Researcher: The target is a saposin B-type domain of mouse prosaposin, and the binder is a 75-residue minibinder.

Target: KSLPCDICKTVVTEAGNLLKDNATQEEILHYLEKTCEWIHDSSLSASCKEVVDSYLPVILDMIKGEMSNPGEVCSALNLCQSLQ

Starting binder: MSKKELEKAKLKKNLIFAGFAILIFHYAGQKTKSPKMRRNVIKIMENIAKQLEKDDDPLTKKIVEFTKILIEMLN

Backbone model:
């Protein structure tokens, strides 16, 4: 229906599958650090890495620990509507 | 599996990781109480979108559109 909700659910589902089959937390961390290196401003690049270090464990816990339903994760991220 | 199919699978994996990165930064932007951190997160997401825009792949375009929408939600 909405693009943000649909893409979020796809990303959450596929990331969860990768974590089971092919990818580890370290592989994901390396990719995230590489995206920060795309940033030429050294202060902003450093801030990017700090955000990754601070929030990657939080998001991974949502996907691995609570997830049987990508809709619930994406509602917690405010990208899908919850049923209330 | 052919080389072409292997390269497509690697591209899809990287795009899923890019989408995942955007979710992390969006969540950080929503949770932070610091206006400076929120501005930094927006700039980070803009940089990622700009890098991804170099690719014409249809899936990449969807991730870029997704990123731009999430940036607007943080503003």
């Amino acid at each position: 229906k909405s693009l943000p909700c649909d893409i979020c659910k796809t990303v959450v589902t596929e990331a969860g599958n990768l974590l089971k089959d092919n990818a580890t937390q370290e592989e994901i961390l390396h990719y995230l650090e590489k995206t920060c290196e795309w940033i030429h401003d050294s202060s902003l690049s450093a801030s990017c890495k700090e955000v990754v270090d601070s929030y990657l464990p939080v998001i991974l816990d949502m996907i691995k620990g609570e997830m049987s339903n990508p809709g619930e994760v994406c509602s917690a991220l405010n990208l899908c509507q919850s049923l209330q | 599996m052919s080389k072409k199919e292997l390269e497509k699978a690697k591209l899809k994996k990287n795009l899923i990781f890019a989408g995942f990165a955007i979710l992390i930064f969006h969540y950080a932007g929503q949770k932070t109480k610091s206006p400076k951190m929120r501005r930094n997160v927006i700039k980070i997401m803009e940089n990622i979108a700009k890098q991804l825009e170099k690719d014409d792949d249809p899936l990449t375009k969807k991730i870029v559109e997704f990123t731009k929408i999430l940036i607007e939600m943080l503003n």

Where does the binder sit?

Modeller: Its three helices lie against a largely hydrophobic surface formed by the target's helices and a few loop residues. The structures and binding effects here are plausible, but all are computed rather than measured.

Researcher: What does E65Q do, in the binder's third helix?

Modeller: Predicted binding is weaker, so the starting design stays. Glutamine touches target L3 just as glutamate does. The first helix loses contacts with target I28 and L32, but the link to this change is unclear.

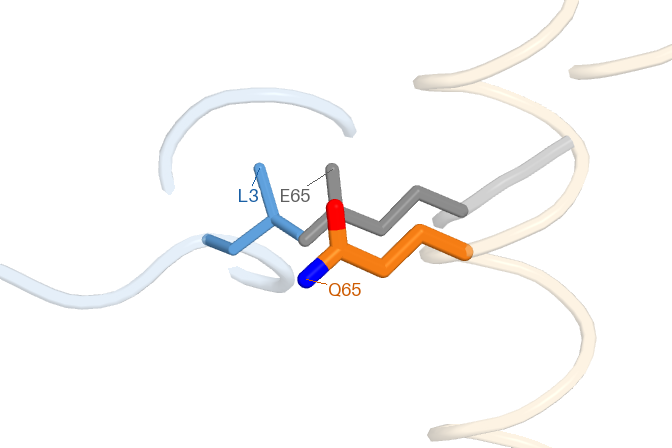
E65Q beside target L3, with the old side chain gray, the new one orange and target residues blue. Dashes in these pictures mark polar contacts in a single prediction; a bond that most other predictions lack is treated as absent in the text.

Researcher: And Q51E, in the second helix?

Modeller: This mutant has stronger predicted binding and becomes the best design so far. Glutamate keeps the contact with target W38 and also reaches target H40, forming a hydrogen bond. Pairing a carboxylate with histidine may explain the gain.

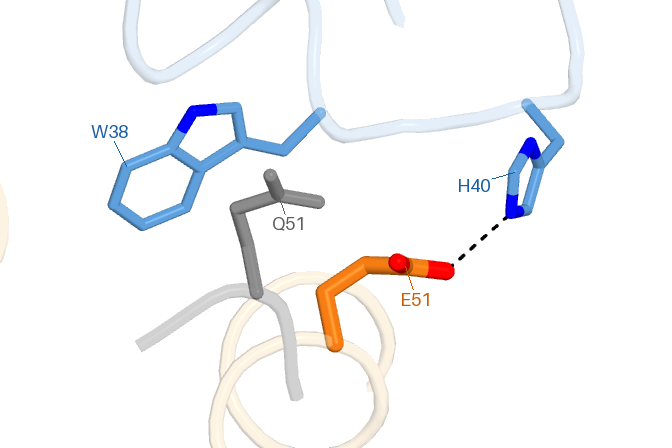
Q51E with target W38 and H40.

Researcher: With E51 carried forward, what about L23I in the first helix?

Modeller: Predicted binding is about the same, so leucine stays. Both side chains rest against target C8 and V11, and their matching size and hydrophobicity probably make them interchangeable.

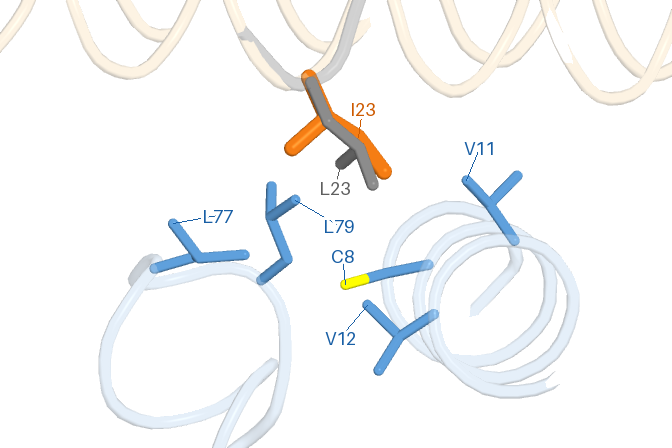
L23I among target C8, V11, V12, L77 and L79.

Researcher: How does N14F fare, in the same helix?

Modeller: It weakens predicted binding. Phenylalanine meets target W38, as asparagine does. Some packing appears elsewhere, but the hydrogen bonds from binder K13 to target Y31 and from binder N40 to target S47 disappear. The larger ring may shift how the binder sits.

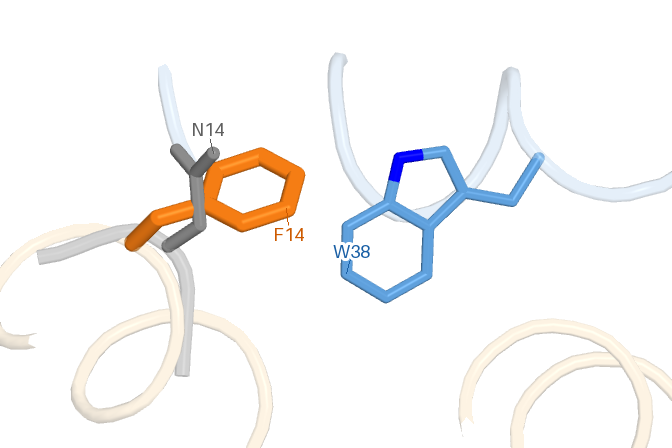
N14F next to target W38.

Researcher: What if N14K, A28V, N40D and E65K come together?

Modeller: Predicted binding hardly moves, and the set is not kept. In the first helix, V28 adds target V51 to alanine's contact with Y55. In the second, D40 loses the hydrogen bond to target S47. The lysines keep the existing contacts with target W38 and L3. Gains and losses may cancel.

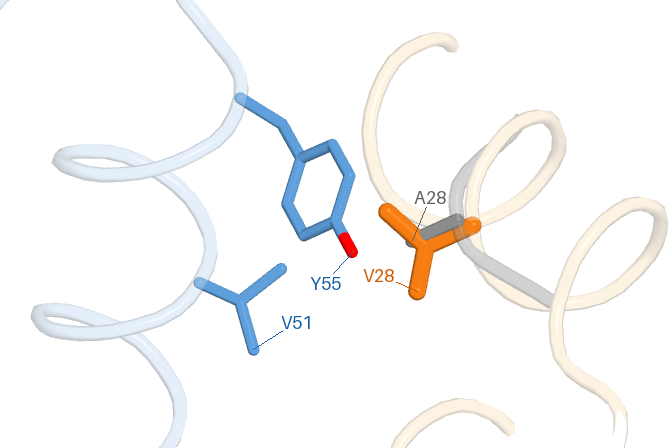
A28V with target V51 and Y55.

Researcher: And N14K with F25L, N47E and I69D?

Modeller: Binding is predicted to be stronger, making this the best design so far. Binder K14 still meets target W38, and D69 still meets target P4. L25 keeps target V51 but gives up C48 and V52, while E47 keeps target I39 but gives up L44. Elsewhere, binder A21 and I48 gain target T35, and binder I24 gains target Y55. The helices may settle differently, but no single change can take the credit. All four carry forward.

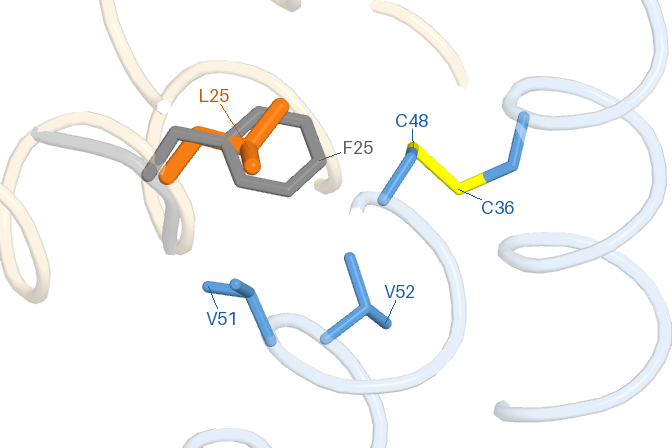
F25L among target C36, C48, V51 and V52.

Researcher: On that background, what does G19L do in the first helix?

Modeller: Predicted binding is slightly weaker. Glycine only grazes target V11, whereas leucine lies against both I7 and V11. However, binder D69 and L70 lose target P4, and binder F20 loses target I63, so the added bulk may displace other packing.

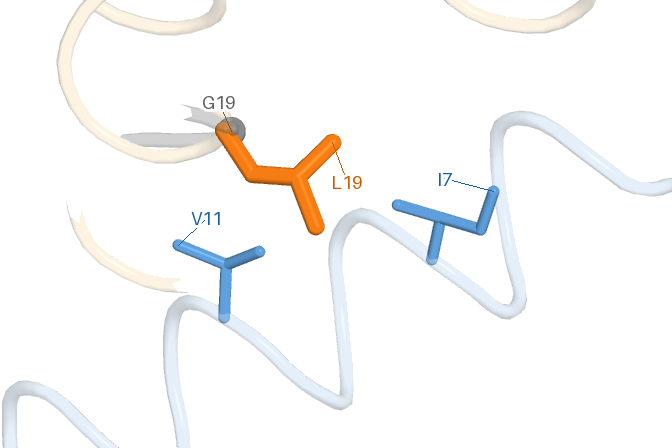
G19L beside target I7 and V11.

Researcher: What about its neighbor, F20L?

Modeller: There is little difference in predicted binding, and phenylalanine stays. The ring spans target V11, A15, I28, L32, L56, I59, L60 and I63, while leucine reaches only V11 and L32. The contacts don't explain why so much can be lost at so little cost.

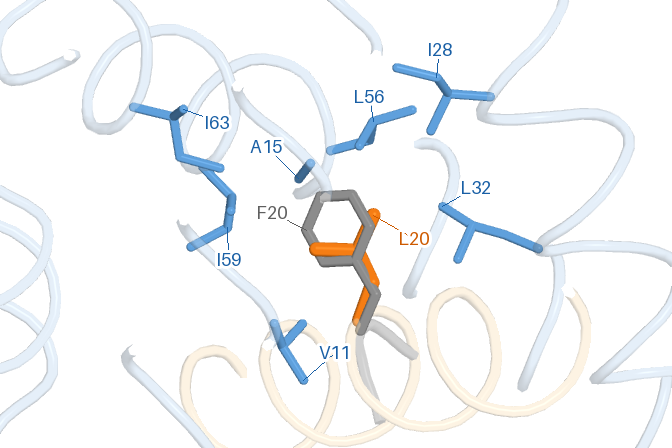
F20L with target residues including V11, A15, I28, L32 and I59.

Researcher: And the same substitution a turn away, F17L?

Modeller: Here predicted binding is weaker. Phenylalanine contacts target L18, I28, Y31 and L32, and leucine retains only Y31. Binder I24 also loses some packing, and binder N40 its hydrogen bond. Leucine seems too short to cover this hydrophobic patch.

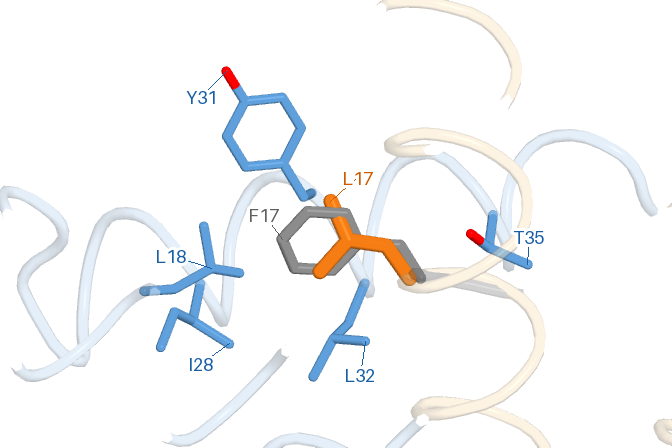
F17L among target L18, I28, Y31, L32 and T35.

Researcher: How do F20L, L23I, Y27I and N40D do together?

Modeller: The mutant is level with the best design so far in predicted binding and is set aside. Binder L20 covers less surface, I23 keeps leucine's partners, and D40 loses the bond to target S47. At binder position 27, isoleucine holds target I59 and L77 but drops Y55, V58 and M62. New contacts elsewhere, such as binder K31 with target Y55, may compensate.

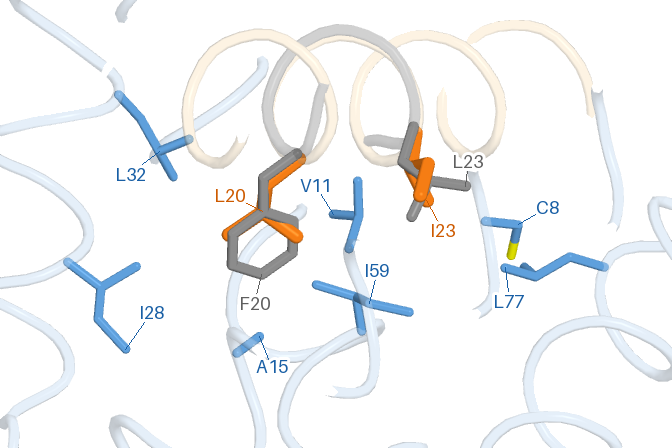
F20L and L23I with target residues including C8, V11, L32 and I59.

Researcher: What happens with I44W, in the second helix?

Modeller: Predicted binding is essentially unchanged, so isoleucine remains. Tryptophan keeps target S47 and C48, adds I39, L44 and V51, and hydrogen-bonds to S47 and the L44 backbone. Binder N40 loses its own bond to S47, which may offset part of that. A larger footprint need not be an advantage.

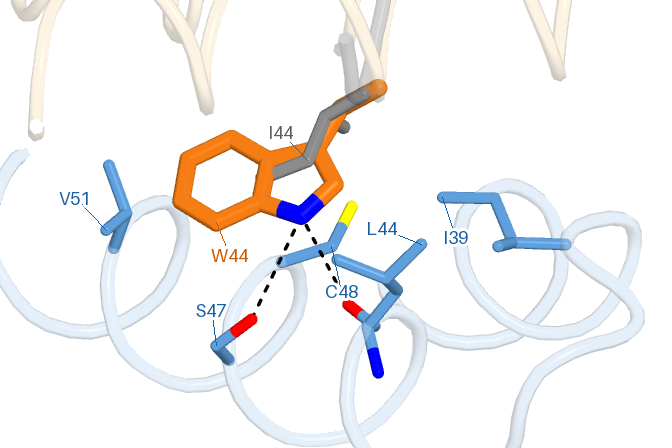
I44W among target I39, L44, S47, C48 and V51.

Researcher: Back in the first helix, what about F17M?

Modeller: It slightly weakens predicted binding. Methionine keeps target L18 and Y31 but misses I28 and L32. It retains more of phenylalanine's contacts than leucine does and costs less, which suggests that reach matters here.

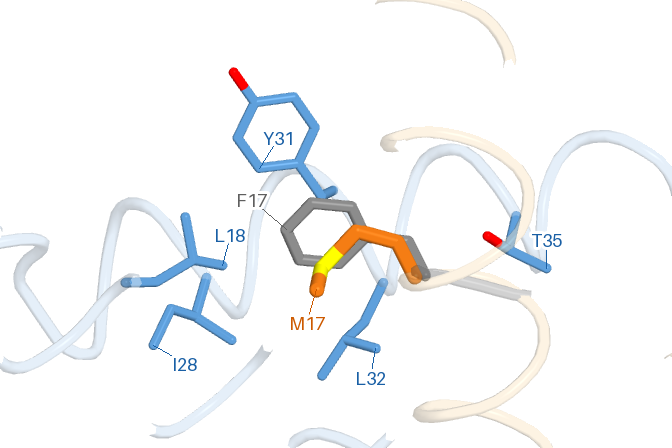
F17M among target L18, I28, Y31, L32 and T35.

Researcher: And E47H, in the second helix?

Modeller: Predicted binding holds steady, and glutamate stays. Histidine keeps target I39 and adds L44, while binder L23 loses target V11. The negative charge at this position appears dispensable.

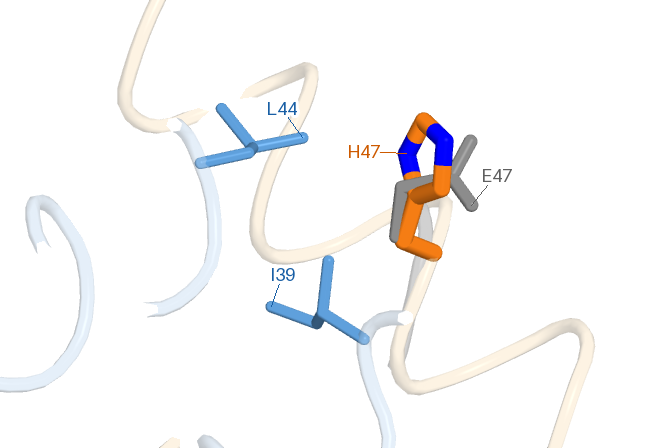
E47H beside target I39 and L44.

Researcher: What does A28V do by itself?

Modeller: It leaves predicted binding about where it is and is not kept. Valine again touches target V51 as well as Y55, but binder I24 loses target L32 and binder Y27 loses target M62. The extra bulk seems merely to redistribute the packing.

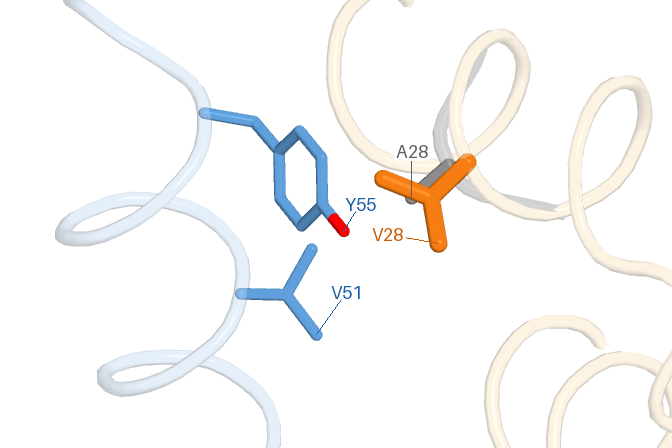
A28V beside target V51 and Y55.

Researcher: How about L23K?

Modeller: Predicted binding is far weaker. Lysine keeps target C8 but trades V11 for L77, and binder F17 and F20 both lose some packing. The likely cost is burying a charge among nonpolar groups with nothing to balance it, a problem isoleucine does not pose.

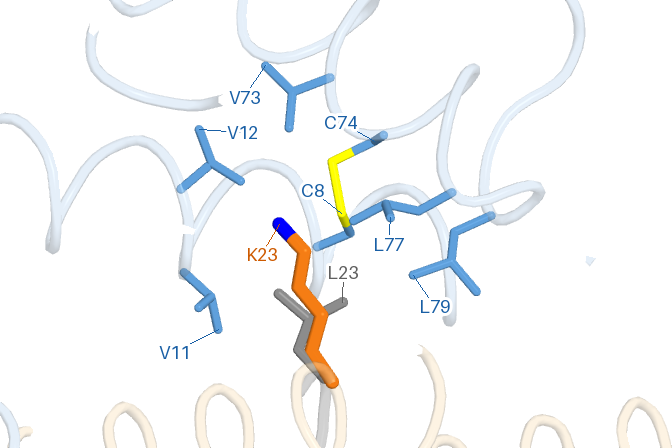
L23K with target residues including C8, V11, L77 and L79.

Researcher: And L23I, now on the current background?

Modeller: Once more, predicted binding is similar and leucine stays. Isoleucine preserves the contacts with target C8 and V11, consistent with hydrophobicity mattering more here than where the side chain branches.

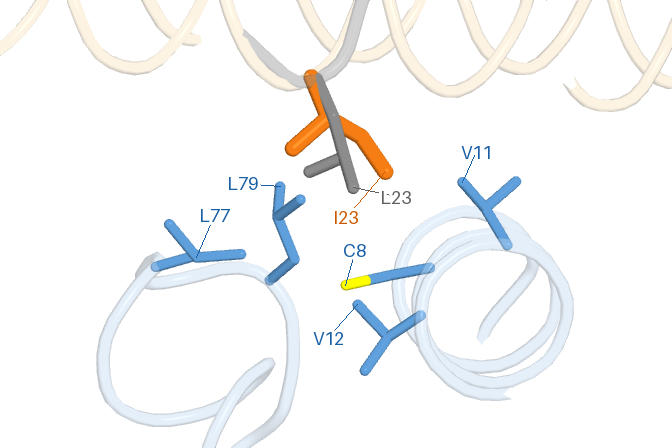
L23I with target C8, V11, V12, L77 and L79.

Researcher: What comes of combining A18I, F20L, A28V and I48L?

Modeller: The combination gives weaker predicted binding. Binder I18 adds target T35 to its contact with W38, while L48, in the second helix, keeps target T35 and I39 but loses W38. Binder L20 touches only target L32, and V28 adds target V51. Since F20L and A28V are each neutral alone, crowding near W38 is a possible cause, though the changes may also interact.

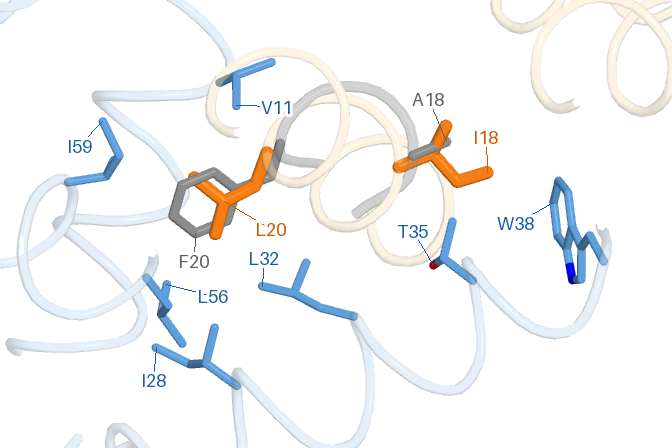
F20L and A18I with target residues including L32, T35 and W38.

Researcher: What does I63Y do, in the binder's third helix?

Modeller: Predicted binding is slightly stronger, and this becomes the best design so far. Tyrosine lies against target I7, as isoleucine does. Binder I16 gains target V11 while other first-helix contacts are lost, so the contacts offer no clear reason for the small gain.

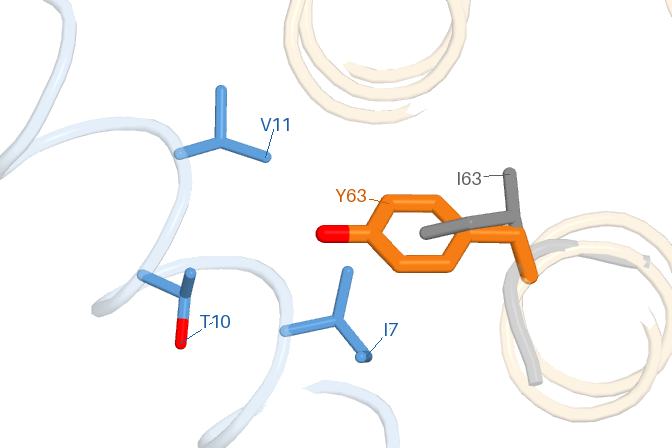
I63Y beside target I7, T10 and V11.

Researcher: With Y63 in place, what about K13P, F20L, L23I and Y27H?

Modeller: Predicted binding is comparable, and the changes are not kept. Binder P13 loses lysine's contact with target Y31, L20 reaches only target V11 and L32, and I23 keeps target C8 and V11. Binder H27 retains target Y55, I59 and L77 but not V58 or M62. New contacts from binder F17 to target I28 and binder Y63 to target V11 may soften those losses.

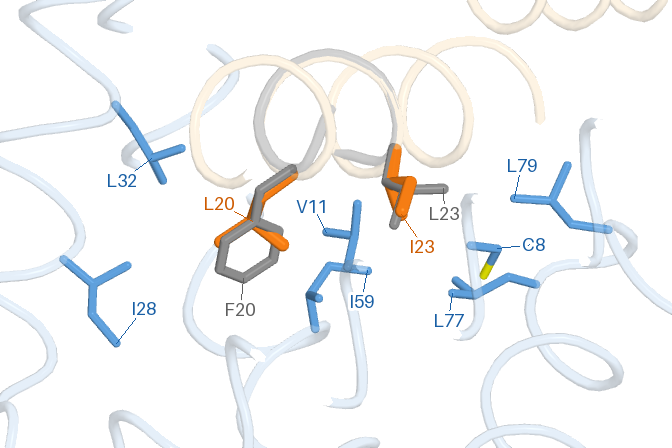
F20L and L23I with target residues including C8, V11, L32 and L77.

Researcher: Which design comes out best overall?

Modeller: The one carrying N14K, F25L, N47E, Q51E, I63Y and I69D. Its predicted binding is far stronger than the starting design's, and its interface is modelled with confidence.

Final binder: MSKKELEKAKLKKKLIFAGFAILILHYAGQKTKSPKMRRNVIKIMEEIAKELEKDDDPLTKKYVEFTKDLIEMLN

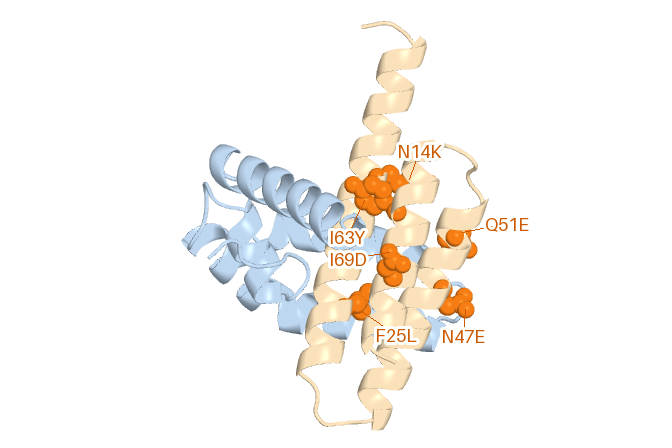
The whole final complex, with the target pale blue, the binder pale orange and the side chains that differ from the start as orange spheres.

Researcher: So what does this target want from a binder?

Modeller: The predictions favor a hydrophobic face on the first helix. Binder position 23 does well with leucine or isoleucine against target C8 and V11. Position 17 prefers phenylalanine, across target L18, Y31 and L32, to methionine or leucine. Binder F20, I24 and Y27 cover the surface around target I59, although leucine serves at 20, and smaller residues at 27 are tolerated in combinations.

In the second helix, binder I44 and I48 provide packing, N40 hydrogen-bonds to target S47, and glutamate is favored over glutamine at 51, beside target W38. The third helix covers target L3, P4, I7 and L79, with a slight preference for tyrosine at binder position 63. Binder K14, L25, E47 and D69 are supported only as a set.

Above all, the predictions argue against lysine at binder position 23. They also disfavor phenylalanine at 14, glutamine at 65 and, mildly, leucine at 19, while extra bulk at 28 or 44 adds contacts without strengthening predicted binding.